Mutating a nanobody against an L7Ae-family ribosomal protein

The target is a ribosomal protein L7Ae/L30e/S12e/Gadd45 domain-containing protein from Candidatus Fimimonas.

Target sequence: MKSKIESYIGFAIKKGSVVFGCDSIERYKKKIFVLLETQSLSPNSRKVMEKCSVKFDCKLFEIEDFDFLKNKNCKALAICDKSLADAIVKVKEAEDKNGEHIN

Starting nanobody, numbered sequentially along the chain: EVQLQESGGGLVQAGGSLRLSCAASGRTFSDYTMGWFRQAPGKEREFVAEISSLGLVPYYADSVKGRFTISRDNAKNTVYLQMNSLKPEDTAVYYCAAGRSLRGRYDYWGQGTQVTVSS

Here is the predicted structure of the unmutated complex.
Amino acid sequence: MKSKIESYIGFAIKKGSVVFGCDSIERYKKKIFVLLETQSLSPNSRKVMEKCSVKFDCKLFEIEDFDFLKNKNCKALAICDKSLADAIVKVKEAEDKNGEHIN
Amino acid sequence: EVQLQESGGGLVQAGGSLRLSCAASGRTFSDYTMGWFRQAPGKEREFVAEISSLGLVPYYADSVKGRFTISRDNAKNTVYLQMNSLKPEDTAVYYCAAGRSLRGRYDYWGQGTQVTVSS
Repeated sequence: MKSKIESYIGFAIKKGSVVFGCDSIERYKKKIFVLLETQSLSPNSRKVMEKCSVKFDCKLFEIEDFDFLKNKNCKALAICDKSLADAIVKVKEAEDKNGEHIN
Repeated sequence: EVQLQESGGGLVQAGGSLRLSCAASGRTFSDYTMGWFRQAPGKEREFVAEISSLGLVPYYADSVKGRFTISRDNAKNTVYLQMNSLKPEDTAVYYCAAGRSLRGRYDYWGQGTQVTVSS
């Protein structure tokens, strides 16, 4: 069963509009529209991702460790397609109402 | 293992300012995202602001954007909330919290500090 987030990432992958991994994201030379990191990303790598969020002037969100990401050993990704990134941002921002992610 | 203690609450007149502090003890403060939440009587606890582990990426609730500023000093293991242009609607108990990532789950919570804004 796929969430909307997982589906939008899948479409971005199919379009070739995803950069996988912190090292590749840091070296990327074009626009990034949203950064995503998994729940299992190490604290040091999370610091890299927040620096990238400033560098690329884009939002940064945590996502689940979806099975396809686990299979790729991927814990960080960037979305380079504006409309798919905007869709992901819309879903993630709706999830923040009244602290639904916070316990 | 992180223990959080808020301070700086009190009574202030509308239009005034107040600065909250949250002292952290325990493990590796610089690895945590820090946040502020508030709960008014009879209401559910709501998100106010959060800041990434290096202090580079803040987020704010729409109701406080432009009036409140979150910051942190990792050398002092402290996070701050500067509250300006206070309104009676800002009256609440303010809680400091620590979690692993922005927009994620918060695992550690302080006991809260009361902020009361009178007109």

Nothing was measured in a laboratory: the structures are computed, and each outcome rests on a score for the predicted interface.

Step 1. S53G+Y59N changed CDR2, where Ser53 hydrogen-bonded to target Glu50 and Tyr59 to the backbone of target Leu60. Predicted affinity rose, and this variant became the parent. Gly53 kept a backbone bond to Glu50, while Asn59 had no lasting contact. Binder Ser30 and Ser101 gained bonds to target Lys47 and Arg46, respectively. The loops may have settled better, but neither mutation can be credited alone.

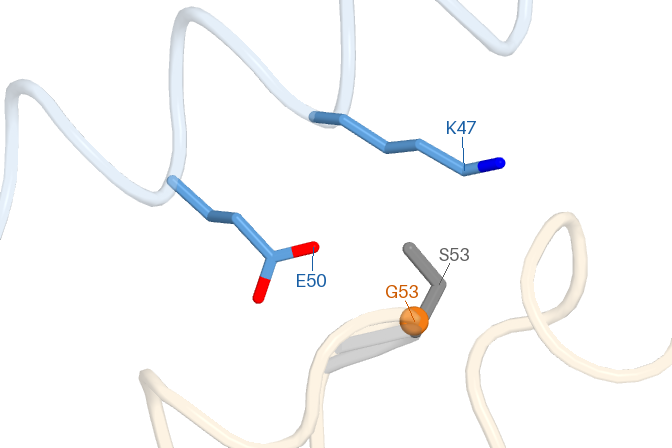
S53G near target Lys47 and Glu50, with the old side chain gray, the new orange and target residues blue, as in all close-ups. The close-ups each come from a single predicted structure, whose polar contacts are dashed; the text goes by what most predictions agree on, which may be fewer bonds.

Step 2. D107Q neutralized a CDR3 aspartate that had no persistent target contact. The score was essentially unchanged, and the parent stayed. Gln107 also made no lasting contact, which probably explains the indifference, although binder Ser101 lost its bond to target Arg46.

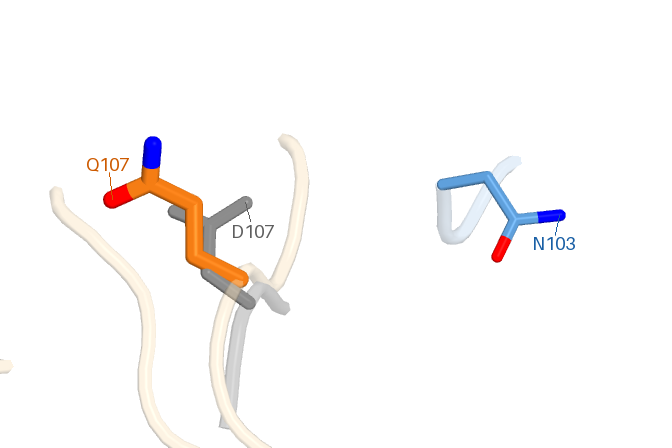
D107Q beside target Asn103.

Step 3. R103G removed a CDR3 side chain that lay against target Phe61 and formed a salt bridge with Asp96. The variant was far superior by the score and became the parent. The Gly103 backbone bonded to target Lys92. Binder Asp31 gained a backbone bond to target Arg46, and Arg100 met target Glu62, though Ser101 lost its Arg46 bond. Small, flexible glycine may have let the loop seat better, outweighing the lost salt bridge.

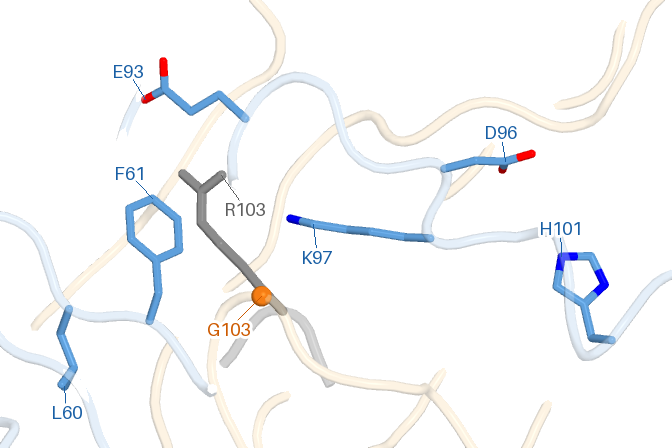
R103G with target Leu60, Phe61, Asp96 and Lys97.

Step 4. G55R put a long, charged side chain on a CDR2 glycine that only grazed target Glu50. Predicted affinity fell sharply, and no reliable pose emerged. Despite the nearby negative charge, there was probably too little room against the target helix, or the turn needed glycine's flexibility.

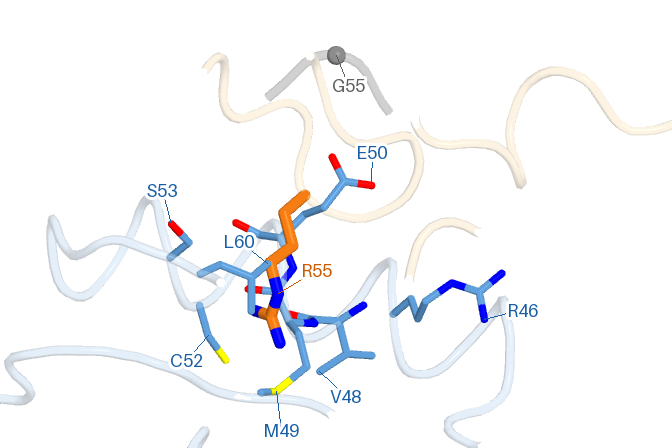
G55R overlaid on the parent's pose, near target Arg46, Met49, Glu50 and Ser53.

Step 5. V57S+L102R replaced two hydrophobic residues. Val57 in CDR2 rested on target Glu50, while Leu102 in CDR3 leaned on target Leu60 and bonded backbone to backbone with Glu62. The pair proved far inferior by the score, with no trustworthy placement. Losing nonpolar packing at either site could be responsible.

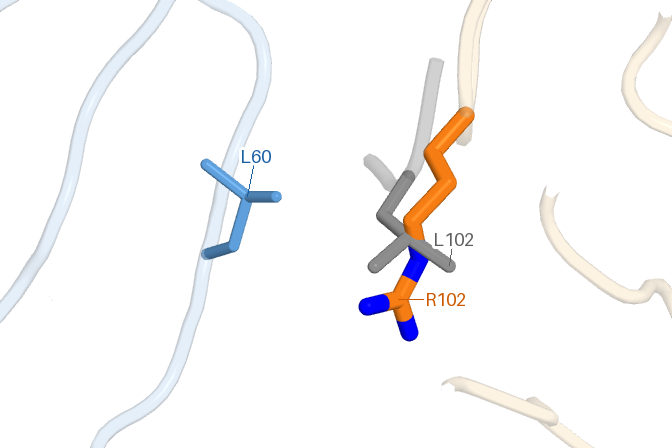
L102R beside target Leu60.

Step 6. V57A+S101T shortened the valine against target Glu50 and added a methyl group to CDR3 Ser101, which hydrogen-bonded to target Glu37 and Glu62. Predicted affinity fell steeply, leaving the pose uncertain. Alanine may have left a gap, or threonine may have crowded a tight polar site.

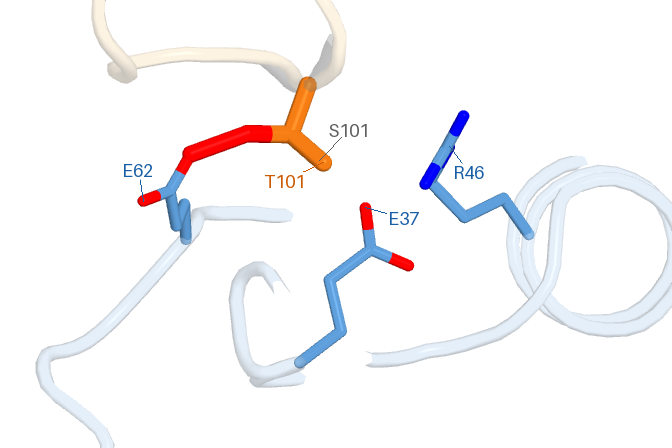
S101T among target Glu37, Arg46 and Glu62.

Step 7. N59A+L102F altered Asn59, which brushed target Leu60 and Phe61, and Leu102, which contacted target Leu60 and Glu62. By the score, the result was much inferior. Ala59 had no lasting contact, and Phe102 only skimmed Leu60 and Glu62, without the backbone bond. Binder Asp31 and Arg100 also lost hydrogen bonds. The bulky ring may have pushed CDR3 away, though its effect was not isolated.

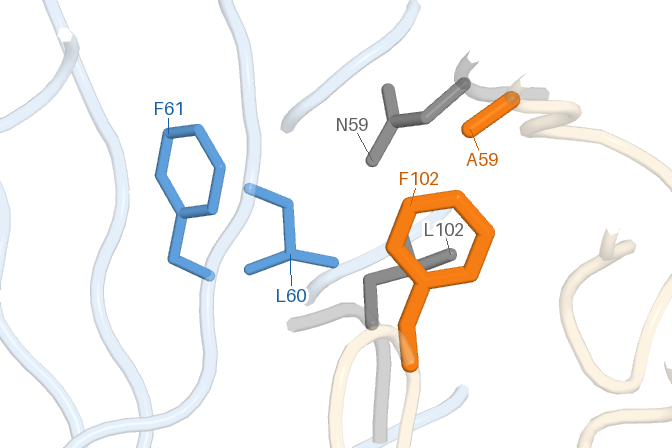
L102F+N59A near target Leu60 and Phe61.

Step 8. L54I+S101G reshaped CDR2 Leu54, which lay along target Lys47 and Glu50, and removed the Ser101 hydroxyl beside target Glu37 and Glu62. A large fall in predicted affinity followed, with no dependable pose. Glycine cannot make side-chain hydrogen bonds, and isoleucine's branching near the backbone may have suited the helix poorly.

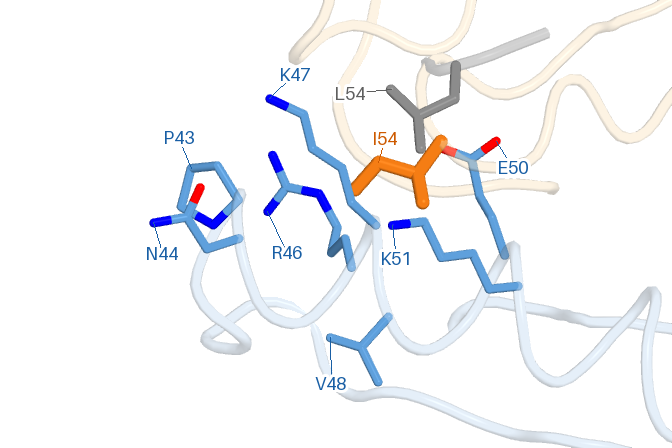
L54I overlaid on the parent's pose, near target Lys47, Glu50 and Lys51.

Step 9. R100E reversed the charge of CDR3 Arg100, which formed a salt bridge with target Glu62 and hydrogen bonds with Gln39 and Arg46. The mutant was far inferior by the score. Glu100 paired with Arg46 instead, but the other links vanished, and binder Ser30, Asp31 and Leu56 lost contacts. One new salt bridge apparently could not replace arginine's network.

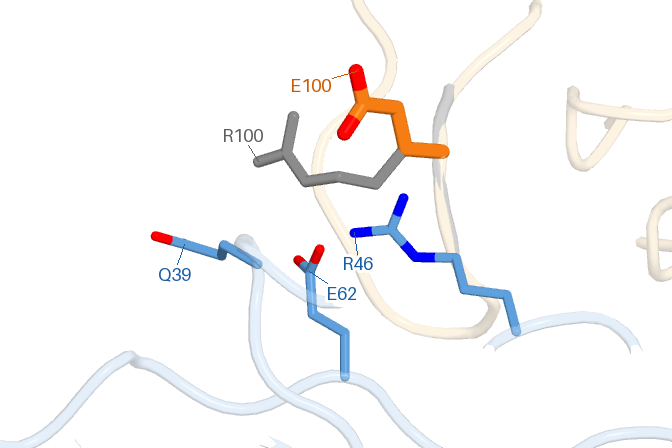
R100E with target Gln39, Arg46 and Glu62.

Step 10. D31M replaced a CDR1 aspartate that touched target Pro43, bonded through its backbone to Arg46 and formed a salt bridge with Lys47. Predicted affinity fell, less dramatically than in step 9. Met31 kept only the Pro43 contact, and binder Ser30, Leu56 and Arg100 lost hydrogen bonds. This basic patch seems to favor a negative partner.

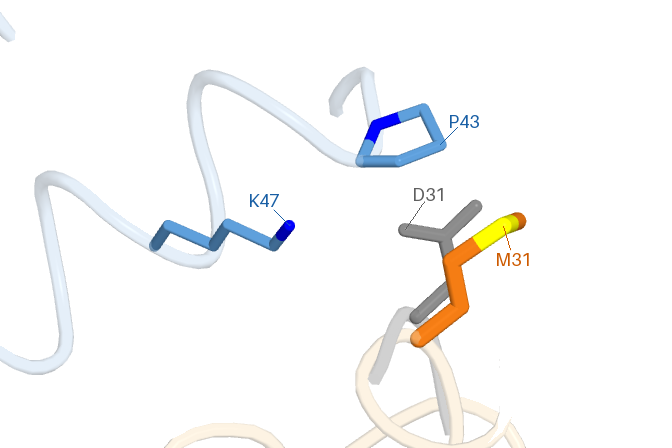
D31M beside target Pro43 and Lys47.

Step 11. L54S+S101T made the leucine on target Lys47 and Glu50 small and polar, and again placed threonine beside target Glu37 and Glu62. The variant ranked far inferior by the score and could not be placed reliably. Lost packing or crowding could explain this. Every substitution at 54 or 101 so far had fared badly, but always alongside another mutation.

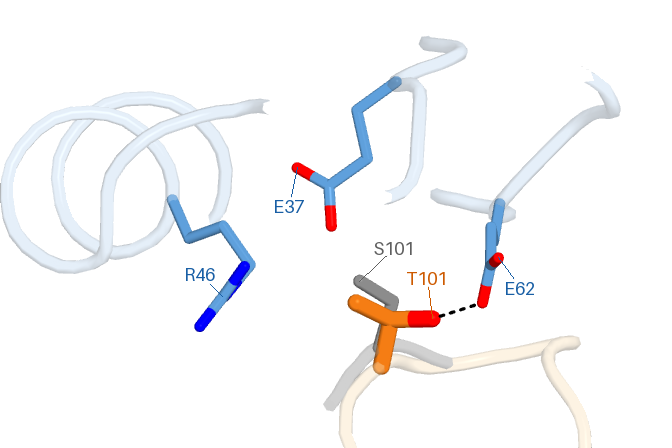
S101T with target Glu37, Arg46 and Glu62.

Step 12. V57I+N59Y enlarged the valine on target Glu50 and restored tyrosine where asparagine brushed target Leu60 and Phe61. Predicted affinity rose, making this the new parent. Ile57 reached target Ser53 and Leu60 as well as Glu50. Tyr59 lay against target Lys59 and Phe61 and bonded to the Leu60 backbone. Binder Gly55 and Leu56 gained contacts, and binder Lys65 no longer sat near target Lys59. Fuller packing probably helped, though the two contributions cannot be separated.

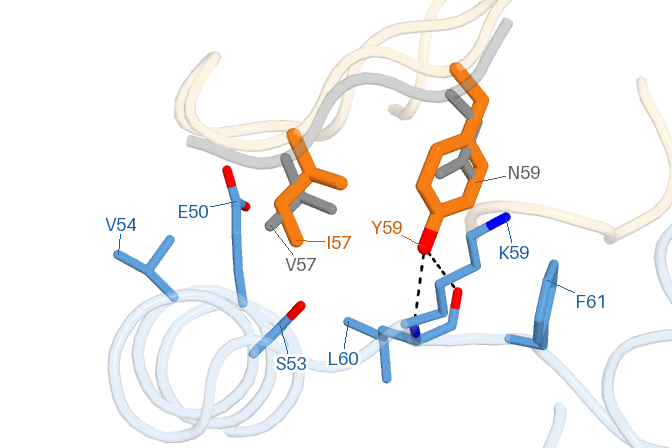
V57I+N59Y with target Glu50, Ser53, Lys59, Leu60 and Phe61.

Step 13. Y106I replaced a CDR3 tyrosine that made only glancing contact with target His101. It was far inferior by the score. Ile106 grazed target Ile102 and Asn103, and the pose shifted: binder Glu50 bonded to His101, while Asp31 and Tyr59 lost hydrogen bonds. Tyrosine's sparse contacts do not explain this, though it may have supported the loop's shape.

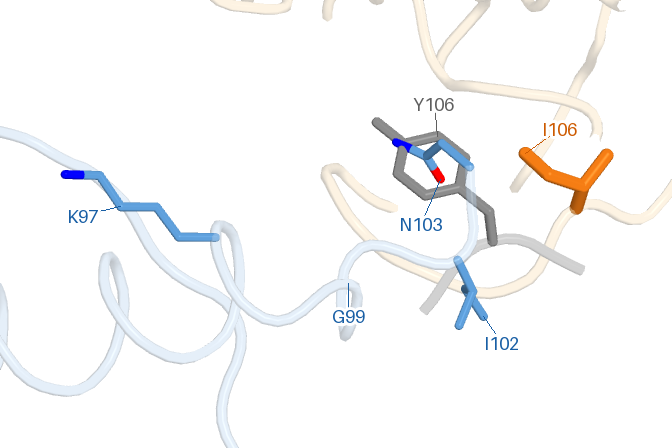
Y106I near target Lys97, Ile102 and Asn103.

Step 14. S30Y+S52R enlarged two serines, Ser30 in CDR1 bonded to target Lys47 and Ser52 in CDR2 to target Glu50. Predicted affinity fell a long way. In a shifted pose, Tyr30 rested on Lys47 without the bond, and Arg52 formed a salt bridge with target Glu37 but approached the positive Arg46. Binder Tyr59 traded its Leu60 bond for target Asp96. Added bulk probably disturbed the close fit.

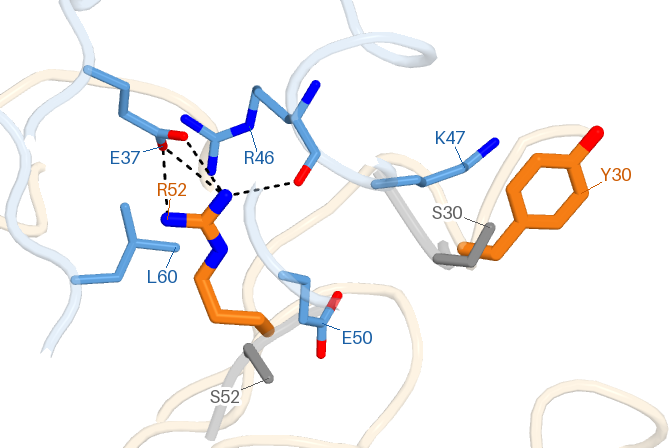
S30Y+S52R among target Glu37, Arg46, Lys47 and Glu50.

Step 15. L56Y+Y106L changed CDR2 Leu56, which covered target Glu50, Lys51 and Val54, and the tyrosine near target His101. This combination was much inferior by the score, with no credible pose. Replacing Tyr106 might have sufficed, as in step 13, so the effect of Tyr56 remained unclear.

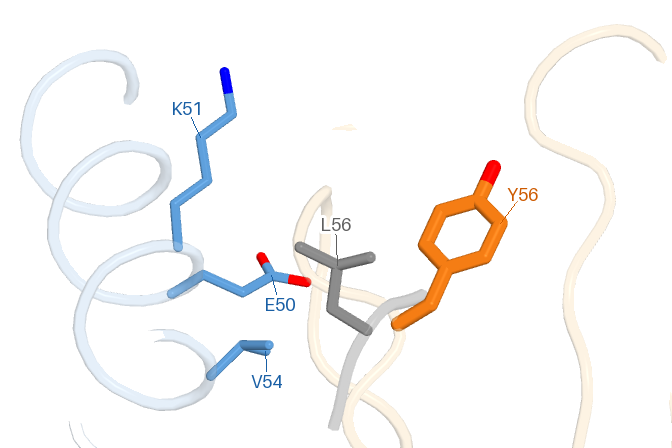
L56Y overlaid on the parent's pose, beside target Glu50, Lys51 and Val54.

Step 16. G55R+R100H altered Gly55, now bonded through its backbone to target Glu50, and Arg100, linked to target Gln39, Arg46 and Glu62. Predicted affinity fell heavily, and no convincing complex formed. G55R alone had been damaging in step 4, and the shorter, mostly neutral histidine probably could not maintain the salt bridge.

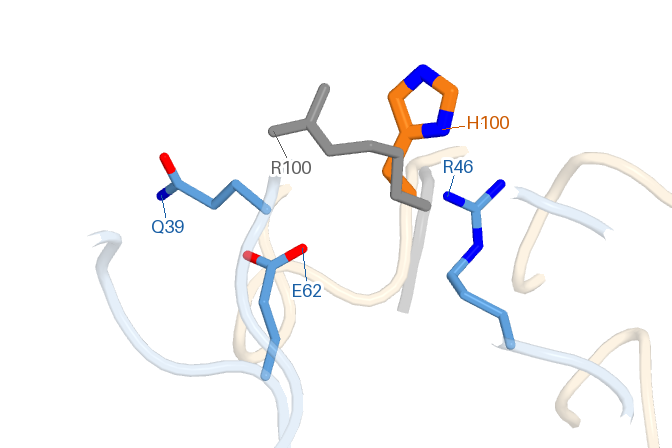
R100H overlaid on the parent's pose, with target Gln39, Arg46 and Glu62.

The best design came from step 12 and carried S53G+V57I+R103G, with the original Tyr59 restored. It was far superior to the start by the score, and its interface was confidently predicted.

Final sequence: EVQLQESGGGLVQAGGSLRLSCAASGRTFSDYTMGWFRQAPGKEREFVAEISGLGLIPYYADSVKGRFTISRDNAKNTVYLQMNSLKPEDTAVYYCAAGRSLGGRYDYWGQGTQVTVSS

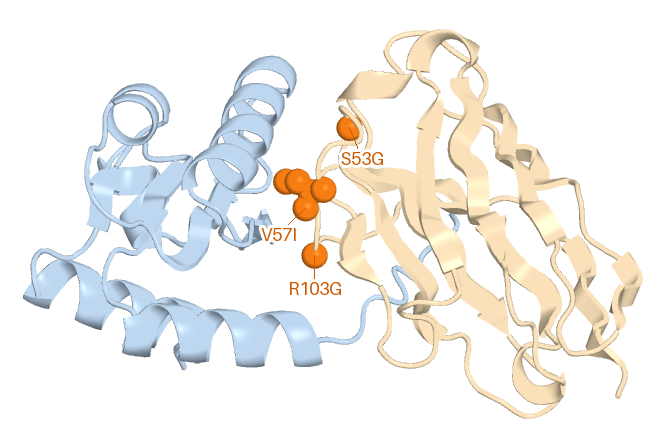
The final complex, with the target pale blue, the binder pale orange and side chains that differ from the start as orange spheres.

The predictions favor a close-fitting CDR2 around target Glu50: a small hydroxyl at binder position 52, backbone bonds from 53 through 56, glycine at 55, and aliphatic packing from Leu54, Leu56 and Ile57. Tyr59 suits the target strand at Lys59 to Phe61. Charges should be complementary, with binder Asp31 facing target Lys47 and Arg100 facing target Glu62. In CDR3, the predictions also favor Ser101 near target Glu37, Leu102 along the strand, glycine at 103 and keeping Tyr106. Support for the residues at 52, 53, 54, 56, 57, 59, 101 and 102 rests on contacts and paired mutations, so it is less certain. The changes to avoid are added bulk at the small positions, smaller or polar replacements for the packing residues, and loss of the charges at 31 and 100.